# Review of a minibinder against a Hymenoscyphus spherulin 4-like protein

The starting design was a 79-residue minibinder that laid its first helix across a loop-rich face of the target, a cell surface spherulin 4-like protein from Hymenoscyphus.

Target sequence: MVNALQILFPLYLYPTPGAWDPLYSSITAHPNVEFNVIINPNSGPGTSLDASYTESIARLNSFNNTKLFGYVRTDYTNQPFAQVTADVSAYANWPKTTPADVHMDGIFFDEAVQFIDQASGDYMRGITNFAKSAFNNNAAVIFNPGTNTSPEFYDIADIIVPVEAAYSSYSAQTIAGIPAAERSKAAVLLHHFTGSLTDQKNVVNAMANSGVGYLFLTDQEYNSFSSVYSQFAADVASTPR

Starting binder sequence: MREQFADLSSAQLRAVARQELDTFIRRRRRSGRARGSSEPATLAELVAEYRAKMSGPGPFPAALFSDAELREILEEVLR

Predicted starting complex, target first:
């Protein structure tokens, strides 16, 4: 059985009317793909959940092939532990603030420290344990160091982003640099894609064939949809499941 | 384009601008970390740097805001 390639989607786009429609369409079109969507209202949960986010998150939660992750900044362990746990708690409390289904399925910890030592290990284990407890042990946790990271972190988090880069830096070494034993937990985020549709399909197939767990590929930043987003989602859906 | 924002409330437009500035700040932090840069920038310097980079594709409602308003939004992003 091969590990099925899924999507990790940094949806850093304020949900004006219609703004998330391409995502809803791809989720509906590809029920065999898991869409892991990162929600980031304000480099974190913000002070309150507004009506636009409330409606749009509830729409995402109505699908059976989505998972939602609240964005939390850790600033390479420099964000105070209490601030990180306050942000996690805010996401966990969203369902108590509205009858709409605004639950998160986990937490995305951004600016994750690259290397483990006693202090960084204690910090990252601590925020992970807090997040899982805050969601009644039903949360997945993602660390984004954006680069190669200490292998011990793969035992702490459920998903690691060892690659977040511009497409211009992508090469065969990009995947080869991810230890094979860790690839099923690895997510690759590539932005500013400049290739052809064939190049996009080749990237998607390379990730699937190598056992990488999660991919996002966009010709933009994360605050607008790729001009070729629908084909990207279709390419992922076409890989072995 | 300005017409794609014509239907938004002031609060919605500000929220769109915040996402643009948040994207800019996150990318800037990652790039500075990779180079080992630690020099802080003032809010005014950040606004100037952001405006210099506004030539990319995609909607950019932040051009509809004054420098003072962009500094206020950046302060929220950096909080």
């Amino acid at each position: 059985m091969v590990n099925a390639l899924q999507i990790l989607f940094p949806l850093y786009l304020y949900p004006t009317p219609g703004a998330w429609d391409p995502l809803y369409s791809s989720i509906t079109a590809h029920p065999n793909v898991e869409f892991n969507v990162i929600i980031n209202p304000n480099s974190g949960p913000g002070t309150s959940l507004d009506a636009s986010y409330t409606e749009s998150i509830a729409r995402l939660n109505s699908f059976n092939n989505t998972k939602l992750f609240g964005y939390v900044r850790t600033d390479y362990t420099n964000q105070p532990f209490a601030q990180v746990t306050a942000d996690v708690s805010a996401y966990a409390n969203w369902p108590k603030t509205t009858p709409a289904d605004v639950h998160m399925d986990g937490i995305f910890f951004d600016e994750a420290v690259q290397f483990i030592d006693q202090a960084s290990g204690d910090y990252m284990r601590g925020i992970t344990n807090f997040a899982k407890s805050a969601f009644n042990n039903n949360a997945a946790v993602i660390f984004n160091p954006g680069t190669n990271t200490s292998p011990e972190f793969y035992d702490i988090a459920d998903i690691i982003v060892p690659v977040e880069a511009a497409y211009s830096s992508y090469s065969a070494q990009t995947i080869a640099g991810i230890p094979a034993a860790e690839r099923s937990k690895a997510a690759v985020l590539l932005h500013h894609f400049t290739g052809s549709l064939t190049d996009q399909k080749n990237v998607v197939n390379a990730m699937a064939n190598s056992g990488v767990g999660y991919l996002f590929l966009t010709d933009q930043e994360y605050n607008s949809f790729s001009s070729v987003y629908s084909q990207f989602a279709a390419d992922v859906a076409s890989t072995p499941r | 384009m300005r017409e794609q924002f014509a239907d938004l409330s002031s609060a919605q437009l500000r929220a769109v601008a915040r996402q643009e500035l948040d994207t800019f700040i996150r990318r800037r932090r990652r790039s500075g970390r990779a180079r080992g840069s630690s020099e802080p920038a003032t809010l005014a310097e950040l606004v100037a740097e952001y405006r210099a980079k506004m030539s990319g594709p995609g909607p950019f409602p932040a051009a509809l805001f004054s420098d003072a308003e962009l500094r206020e939004i950046l302060e929220e992003v950096l909080r």

The early part of that helix rested against the target's Tyr12, Leu13 and Tyr14. Its arginine-rich later turns reached the target's Glu111, Glu164 and Glu221. All structures and outcomes here came from computation, and none was measured experimentally.

Each design was made from, and compared with, the best one so far, called the parent sequence. Edited residues belong to the binder and lie in its first helix unless otherwise noted.

## 1. R29Y

Arg29 formed a salt bridge with the target's Glu111 while lying against the like-charged Arg73. The R29Y form of the binder was predicted to grip the target less tightly. Tyr29 made no lasting contact, suggesting that losing the salt bridge outweighed any relief from repulsion.

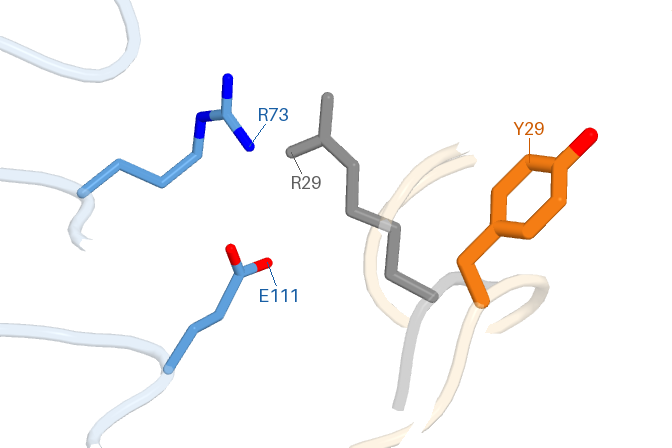
R29Y beside the target's Arg73 and Glu111, with the old side chain in gray, the new one in orange and target residues in blue. Here and below, any dashes link polar atoms that lie close in one sampled model; the text goes by what most predictions agree on, which may be fewer bonds.

## 2. Q19H

Gln19 nestled against the target's Tyr12, Leu13 and Tyr14, hydrogen-bonding to Tyr53 and the Asn40 backbone. Under Q19H, predicted affinity went up, and this design became the parent sequence.

His19 kept those interactions and added close contact with the target's Pro41 and Tyr53. Its flat ring probably filled this aromatic pocket better while still supplying polar atoms. Elsewhere, the binder's Thr23 reached the target's Asn223, and its Arg30 hydrogen-bonded to the Pro145 backbone.

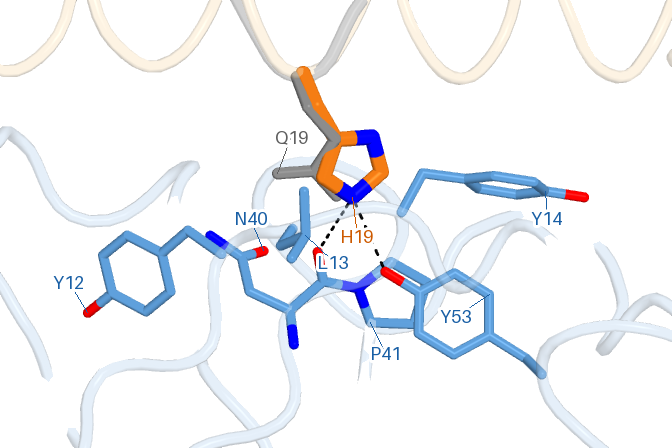
Q19H among the target's Tyr12, Leu13, Tyr14, Asn40, Pro41 and Tyr53.

## 3. R29Q

Arg29 still sat by the target's Arg73 and paired with Glu111. When R29Q was introduced into the parent sequence, modelled binding was greatly weakened. Gln29 only grazed Glu111, and the binder's Arg26 left the target's Tyr12. A shorter, neutral side chain apparently could not replace the charge pair.

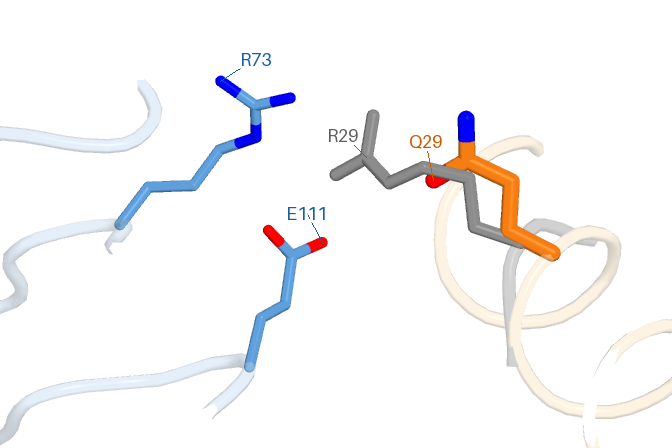
R29Q near the target's Arg73 and Glu111.

## 4. R29P

R29P replaced the same arginine, neighbor to the target's Arg73 and Glu111. The predicted effect was a large impairment. The binder could not be placed reliably, so its contacts were unknown. Proline lacks both the charge and the backbone NH that a helix relies on, and either loss could have mattered.

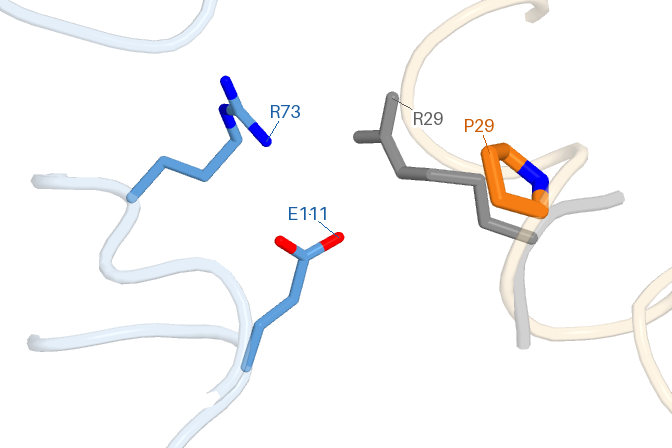
R29P with the target's Arg73 and Glu111.

## 5. E20Y and R30F

Glu20 hydrogen-bonded to the target's Asn223, while Arg30 engaged Glu164 through a salt bridge and Pro145 through its backbone. The E20Y/R30F form was predicted to grip far less tightly. No dependable binding arrangement emerged. Bulky rings may have suited these polar sites poorly, but the two effects could not be separated.

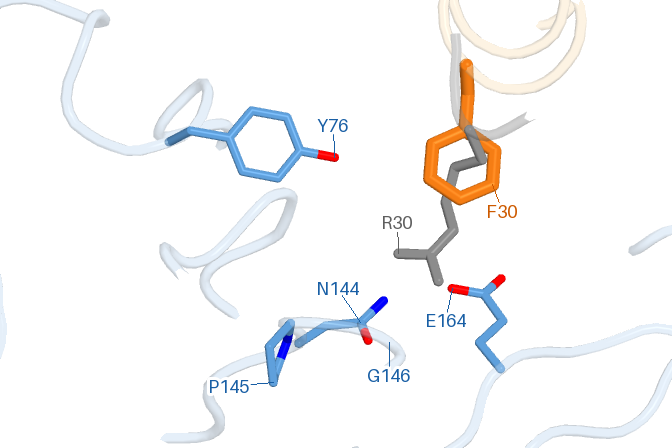
R30F near the target's Tyr76, Pro145, Gly146 and Glu164.

## 6. R29M and R30T

These adjacent arginines paired with the target's Glu111 and Glu164, respectively. Under R29M and R30T, computed affinity fell steeply. The binder's position became uncertain, plausibly because both positive charges facing an acidic surface had gone.

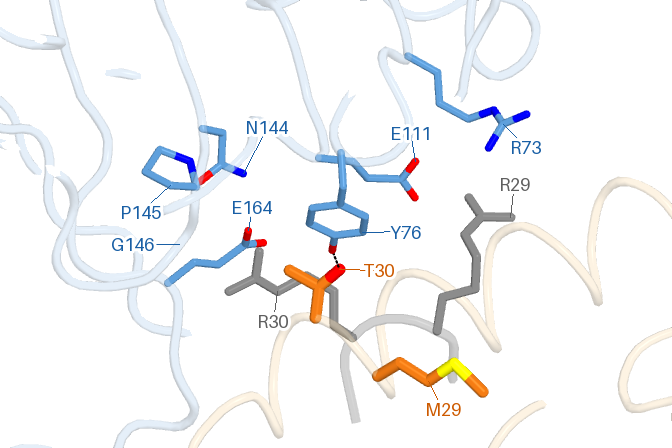
R29M and R30T near the target's Arg73, Glu111, Pro145 and Glu164.

## 7. H19E and R27T

His19 occupied the target's tyrosine-lined pocket. Arg27 formed salt bridges with the target's Glu164 and Glu221 and hydrogen-bonded to His191. With H19E and R27T in the parent sequence, predicted binding was much weaker. No trustworthy placement was found. Burying a carboxylate and removing the salt bridges were both possible causes.

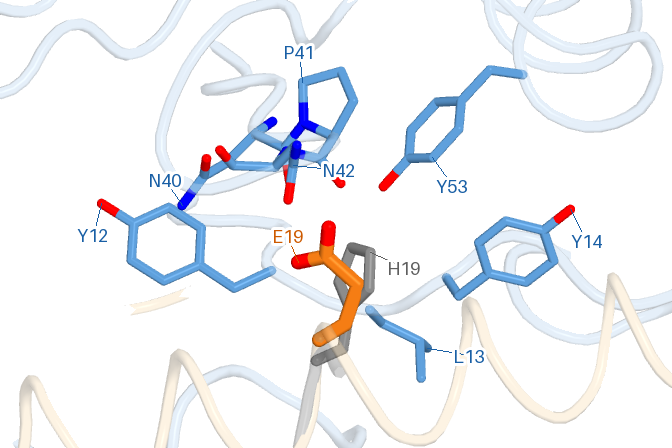
H19E, laid onto the earlier design's pose, among the target's Tyr12, Tyr14, Asn40 and Tyr53.

## 8. L8V and H19Y

Leu8, in a binder loop, leaned on the target's Thr16, and His19 hydrogen-bonded to Tyr53 and the Asn40 backbone. For L8V with H19Y, the prediction was a severe impairment. The modelled complex was too uncertain to interpret. Tyrosine may have been too large for the pocket, though the shorter Val8 could also have contributed.

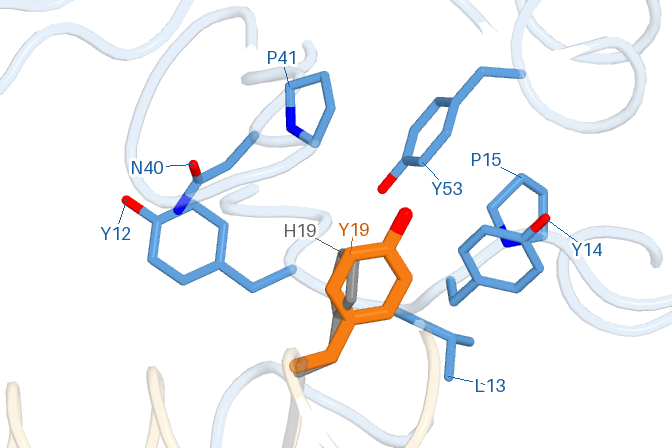
H19Y, laid onto the earlier design's pose, among the target's Tyr12, Tyr14, Pro41 and Tyr53.

## 9. R27W and R29K

Arg27 touched the target's Glu164, His191 and Glu221, and Arg29 lay by Arg73 and Glu111. The R27W/R29K form was expected to hold the target far less tightly.

Lys29, still near Arg73, paired with the target's Asp75 and Glu111. Trp27 lay against His191, Glu221 and Tyr222 and hydrogen-bonded to Glu221, but could form no salt bridge. The binder's Arg18 and Thr23 also lost contacts. Charge loss and added bulk at position 27 seemed the likelier cause, although neither edit was tested alone.

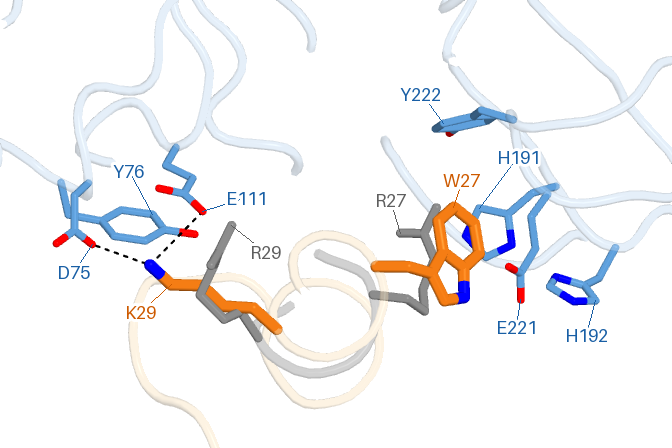
R27W and R29K with the target's Asp75, Glu111, His191, Glu221 and Tyr222.

## 10. E20Q and R30Y

Glu20 bonded to the target's Asn223, and Arg30 to Glu164 and the Pro145 backbone. Under E20Q and R30Y, predicted affinity dropped sharply. Gln20 merely brushed Asn223, while Tyr30 hydrogen-bonded to the target's Gly146 backbone. The binder's Thr23 and Arg27 lost contacts too, so the pair seemed to loosen the middle of the helix from the target.

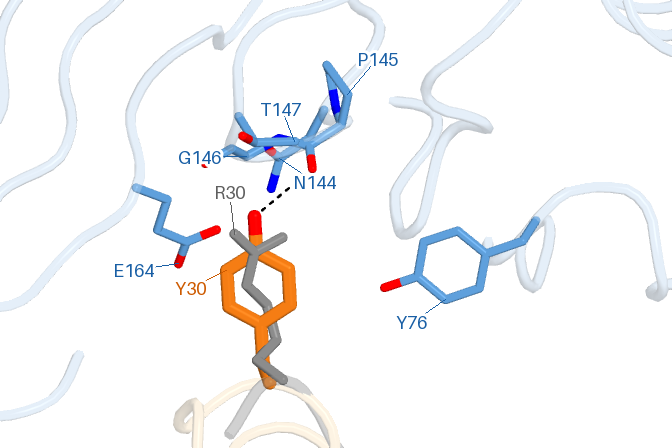
R30Y near the target's Pro145, Gly146 and Glu164.

## 11. Q12V and R33W

Gln12 lay against the target's Tyr14 and hydrogen-bonded to Ser52, while Arg33 rested on Tyr76. When Q12V and R33W were introduced, modelled binding was greatly reduced. Val12 only skimmed the target's Tyr14 and Thr16, and Trp33 made faint contact with Glu221. Both ends of the contact strip had apparently lost their footing.

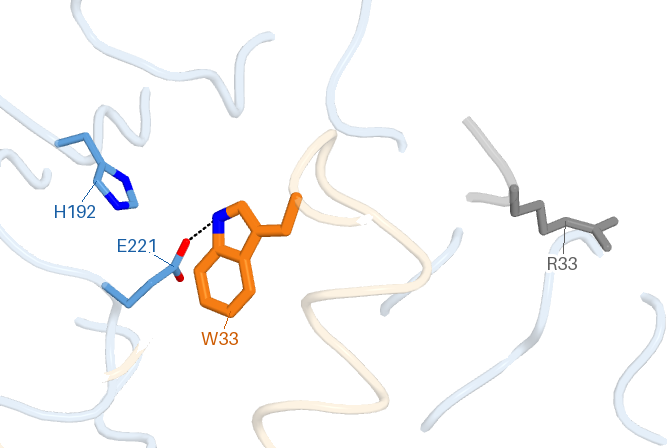
R33W near the target's His192 and Glu221, with the old binder laid onto the new pose.

## 12. R18P

Arg18 lay along the target's Asn42 and hydrogen-bonded to it. R18P was computed to be a major impairment. Pro18 scarcely reached Asn42, and the binder shifted. Its Arg27 lost the target's Glu164 and His191, and its Arg30 lost Pro145. These distant effects suggested that proline had disturbed the helix.

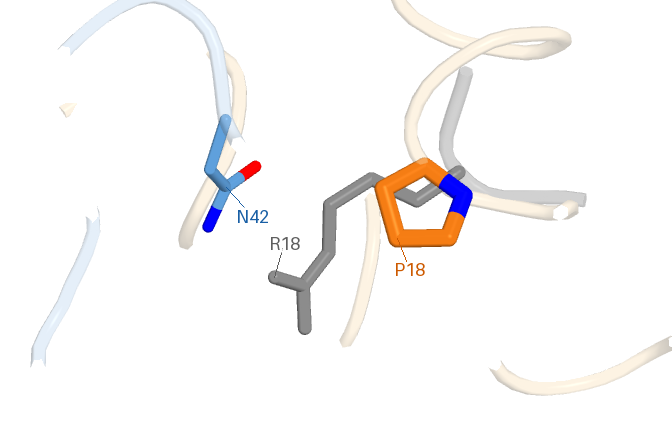
R18P beside the target's Asn42.

## 13. H19Q and E20Q

His19 filled the pocket by the target's Pro41 and Tyr53, and Glu20 bonded to Asn223. The H19Q/E20Q form was predicted to grip much less tightly.

Gln19 still made hydrogen bonds but lost the snug fit against Pro41 and Tyr53. Gln20 touched Asn223 without bonding to it. The binder's Arg26 traded the target's Tyr12, Asp110 and Glu164 for Glu111 and the like-charged Arg73. Undoing the edit from design 2 probably explained part of the loss.

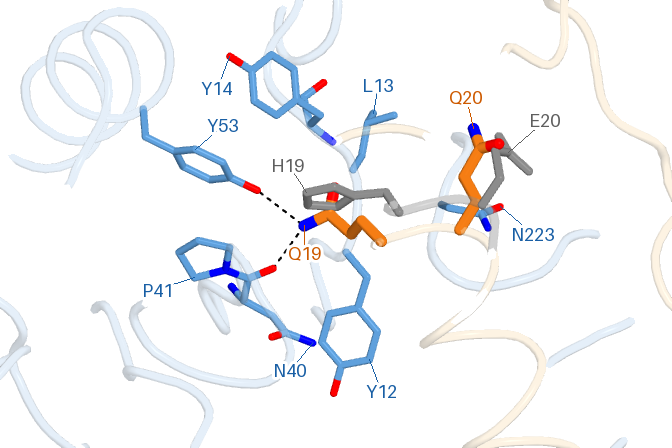
H19Q and E20Q with the target's Tyr14, Asn40, Pro41, Tyr53 and Asn223.

## 14. A15G and P59A

Ala15 rested on the target's Tyr14, whereas Pro59, in a binder loop, had no lasting target contact. Under A15G and P59A, predicted affinity rose, and both edits joined Q19H in the parent sequence.

Gly15 hardly met Tyr14, and Ala59 stayed clear of the target. The binder's Arg30 gained the target's His191 and Glu221, and the backbone of Val77, in the binder's third helix, hydrogen-bonded to the target's Ser43. Meanwhile, the binder's Arg26 and Arg27 gave up Glu164, and Arg27 also left His191. The helix may have settled slightly differently, but contacts at the edited sites did not explain the gain, and neither edit could be credited alone.

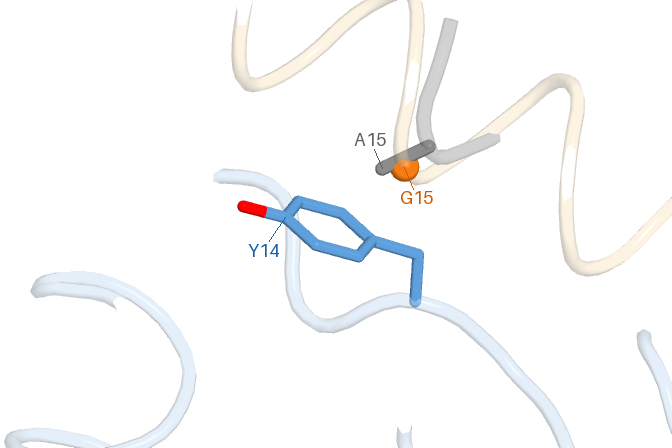
A15G beside the target's Tyr14.

## 15. E20Q

Glu20 still hydrogen-bonded to the target's Asn223. When E20Q alone was introduced into the parent sequence, predicted binding was weakened. Gln20 bonded to both Asn223 and the target's Tyr12 backbone, but the binder shifted and its Arg30 left His191. The extra hydrogen bond apparently did not make up for the altered seating.

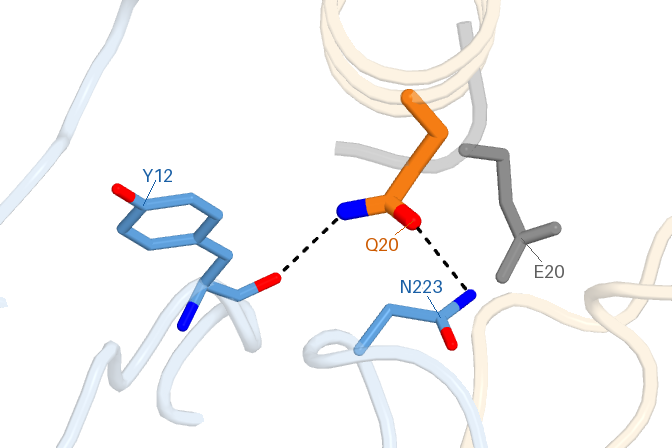
E20Q near the target's Tyr12 and Asn223.

## What the predictions favor

Design 14, carrying A15G, Q19H and P59A, was the best overall. It had a confidently modelled interface and was predicted to bind far better than the starting design.

Final binder sequence: MREQFADLSSAQLRGVARHELDTFIRRRRRSGRARGSSEPATLAELVAEYRAKMSGPGAFPAALFSDAELREILEEVLR

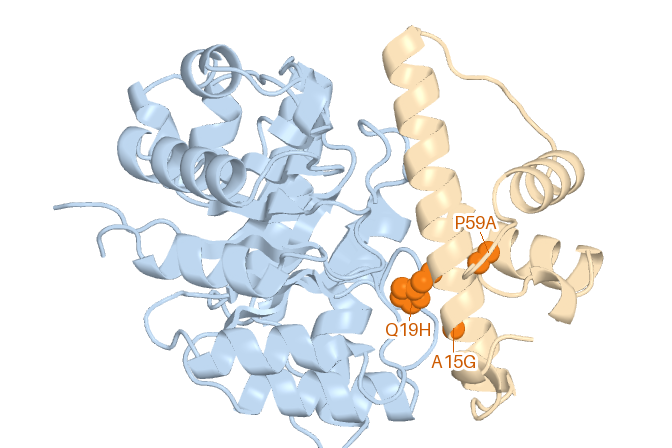
The final complex, with the target in pale blue, the binder in pale orange and side chains that differ from the start as orange spheres.

The predictions favored an unbroken helix with histidine at binder position 19, where a compact polar ring could fit among the target's tyrosines and hydrogen-bond to Tyr53 and the Asn40 backbone. Around it, they favored keeping Gln12 by the target's Tyr14 and Ser52, Arg18 by Asn42, and Glu20 by Asn223. Gly15 and Ala59 were supported only as a pair.

Farther along, the target's acidic patch appeared to call for long, positive side chains. In the final model, binder Arg26 paired with Asp110, Arg27 with Glu221, and Arg30 with Glu164 and Glu221, while Arg33 hydrogen-bonded to Tyr76. Arg29 also looked worth keeping, since every design replacing it fared worse, although the final model showed only its nearness to the target's Arg73.

The predictions argued against proline within the contact helix, glutamine at position 20, and neutral or aromatic replacements for these arginines, though the evidence at positions 27, 30 and 33 came only from paired edits.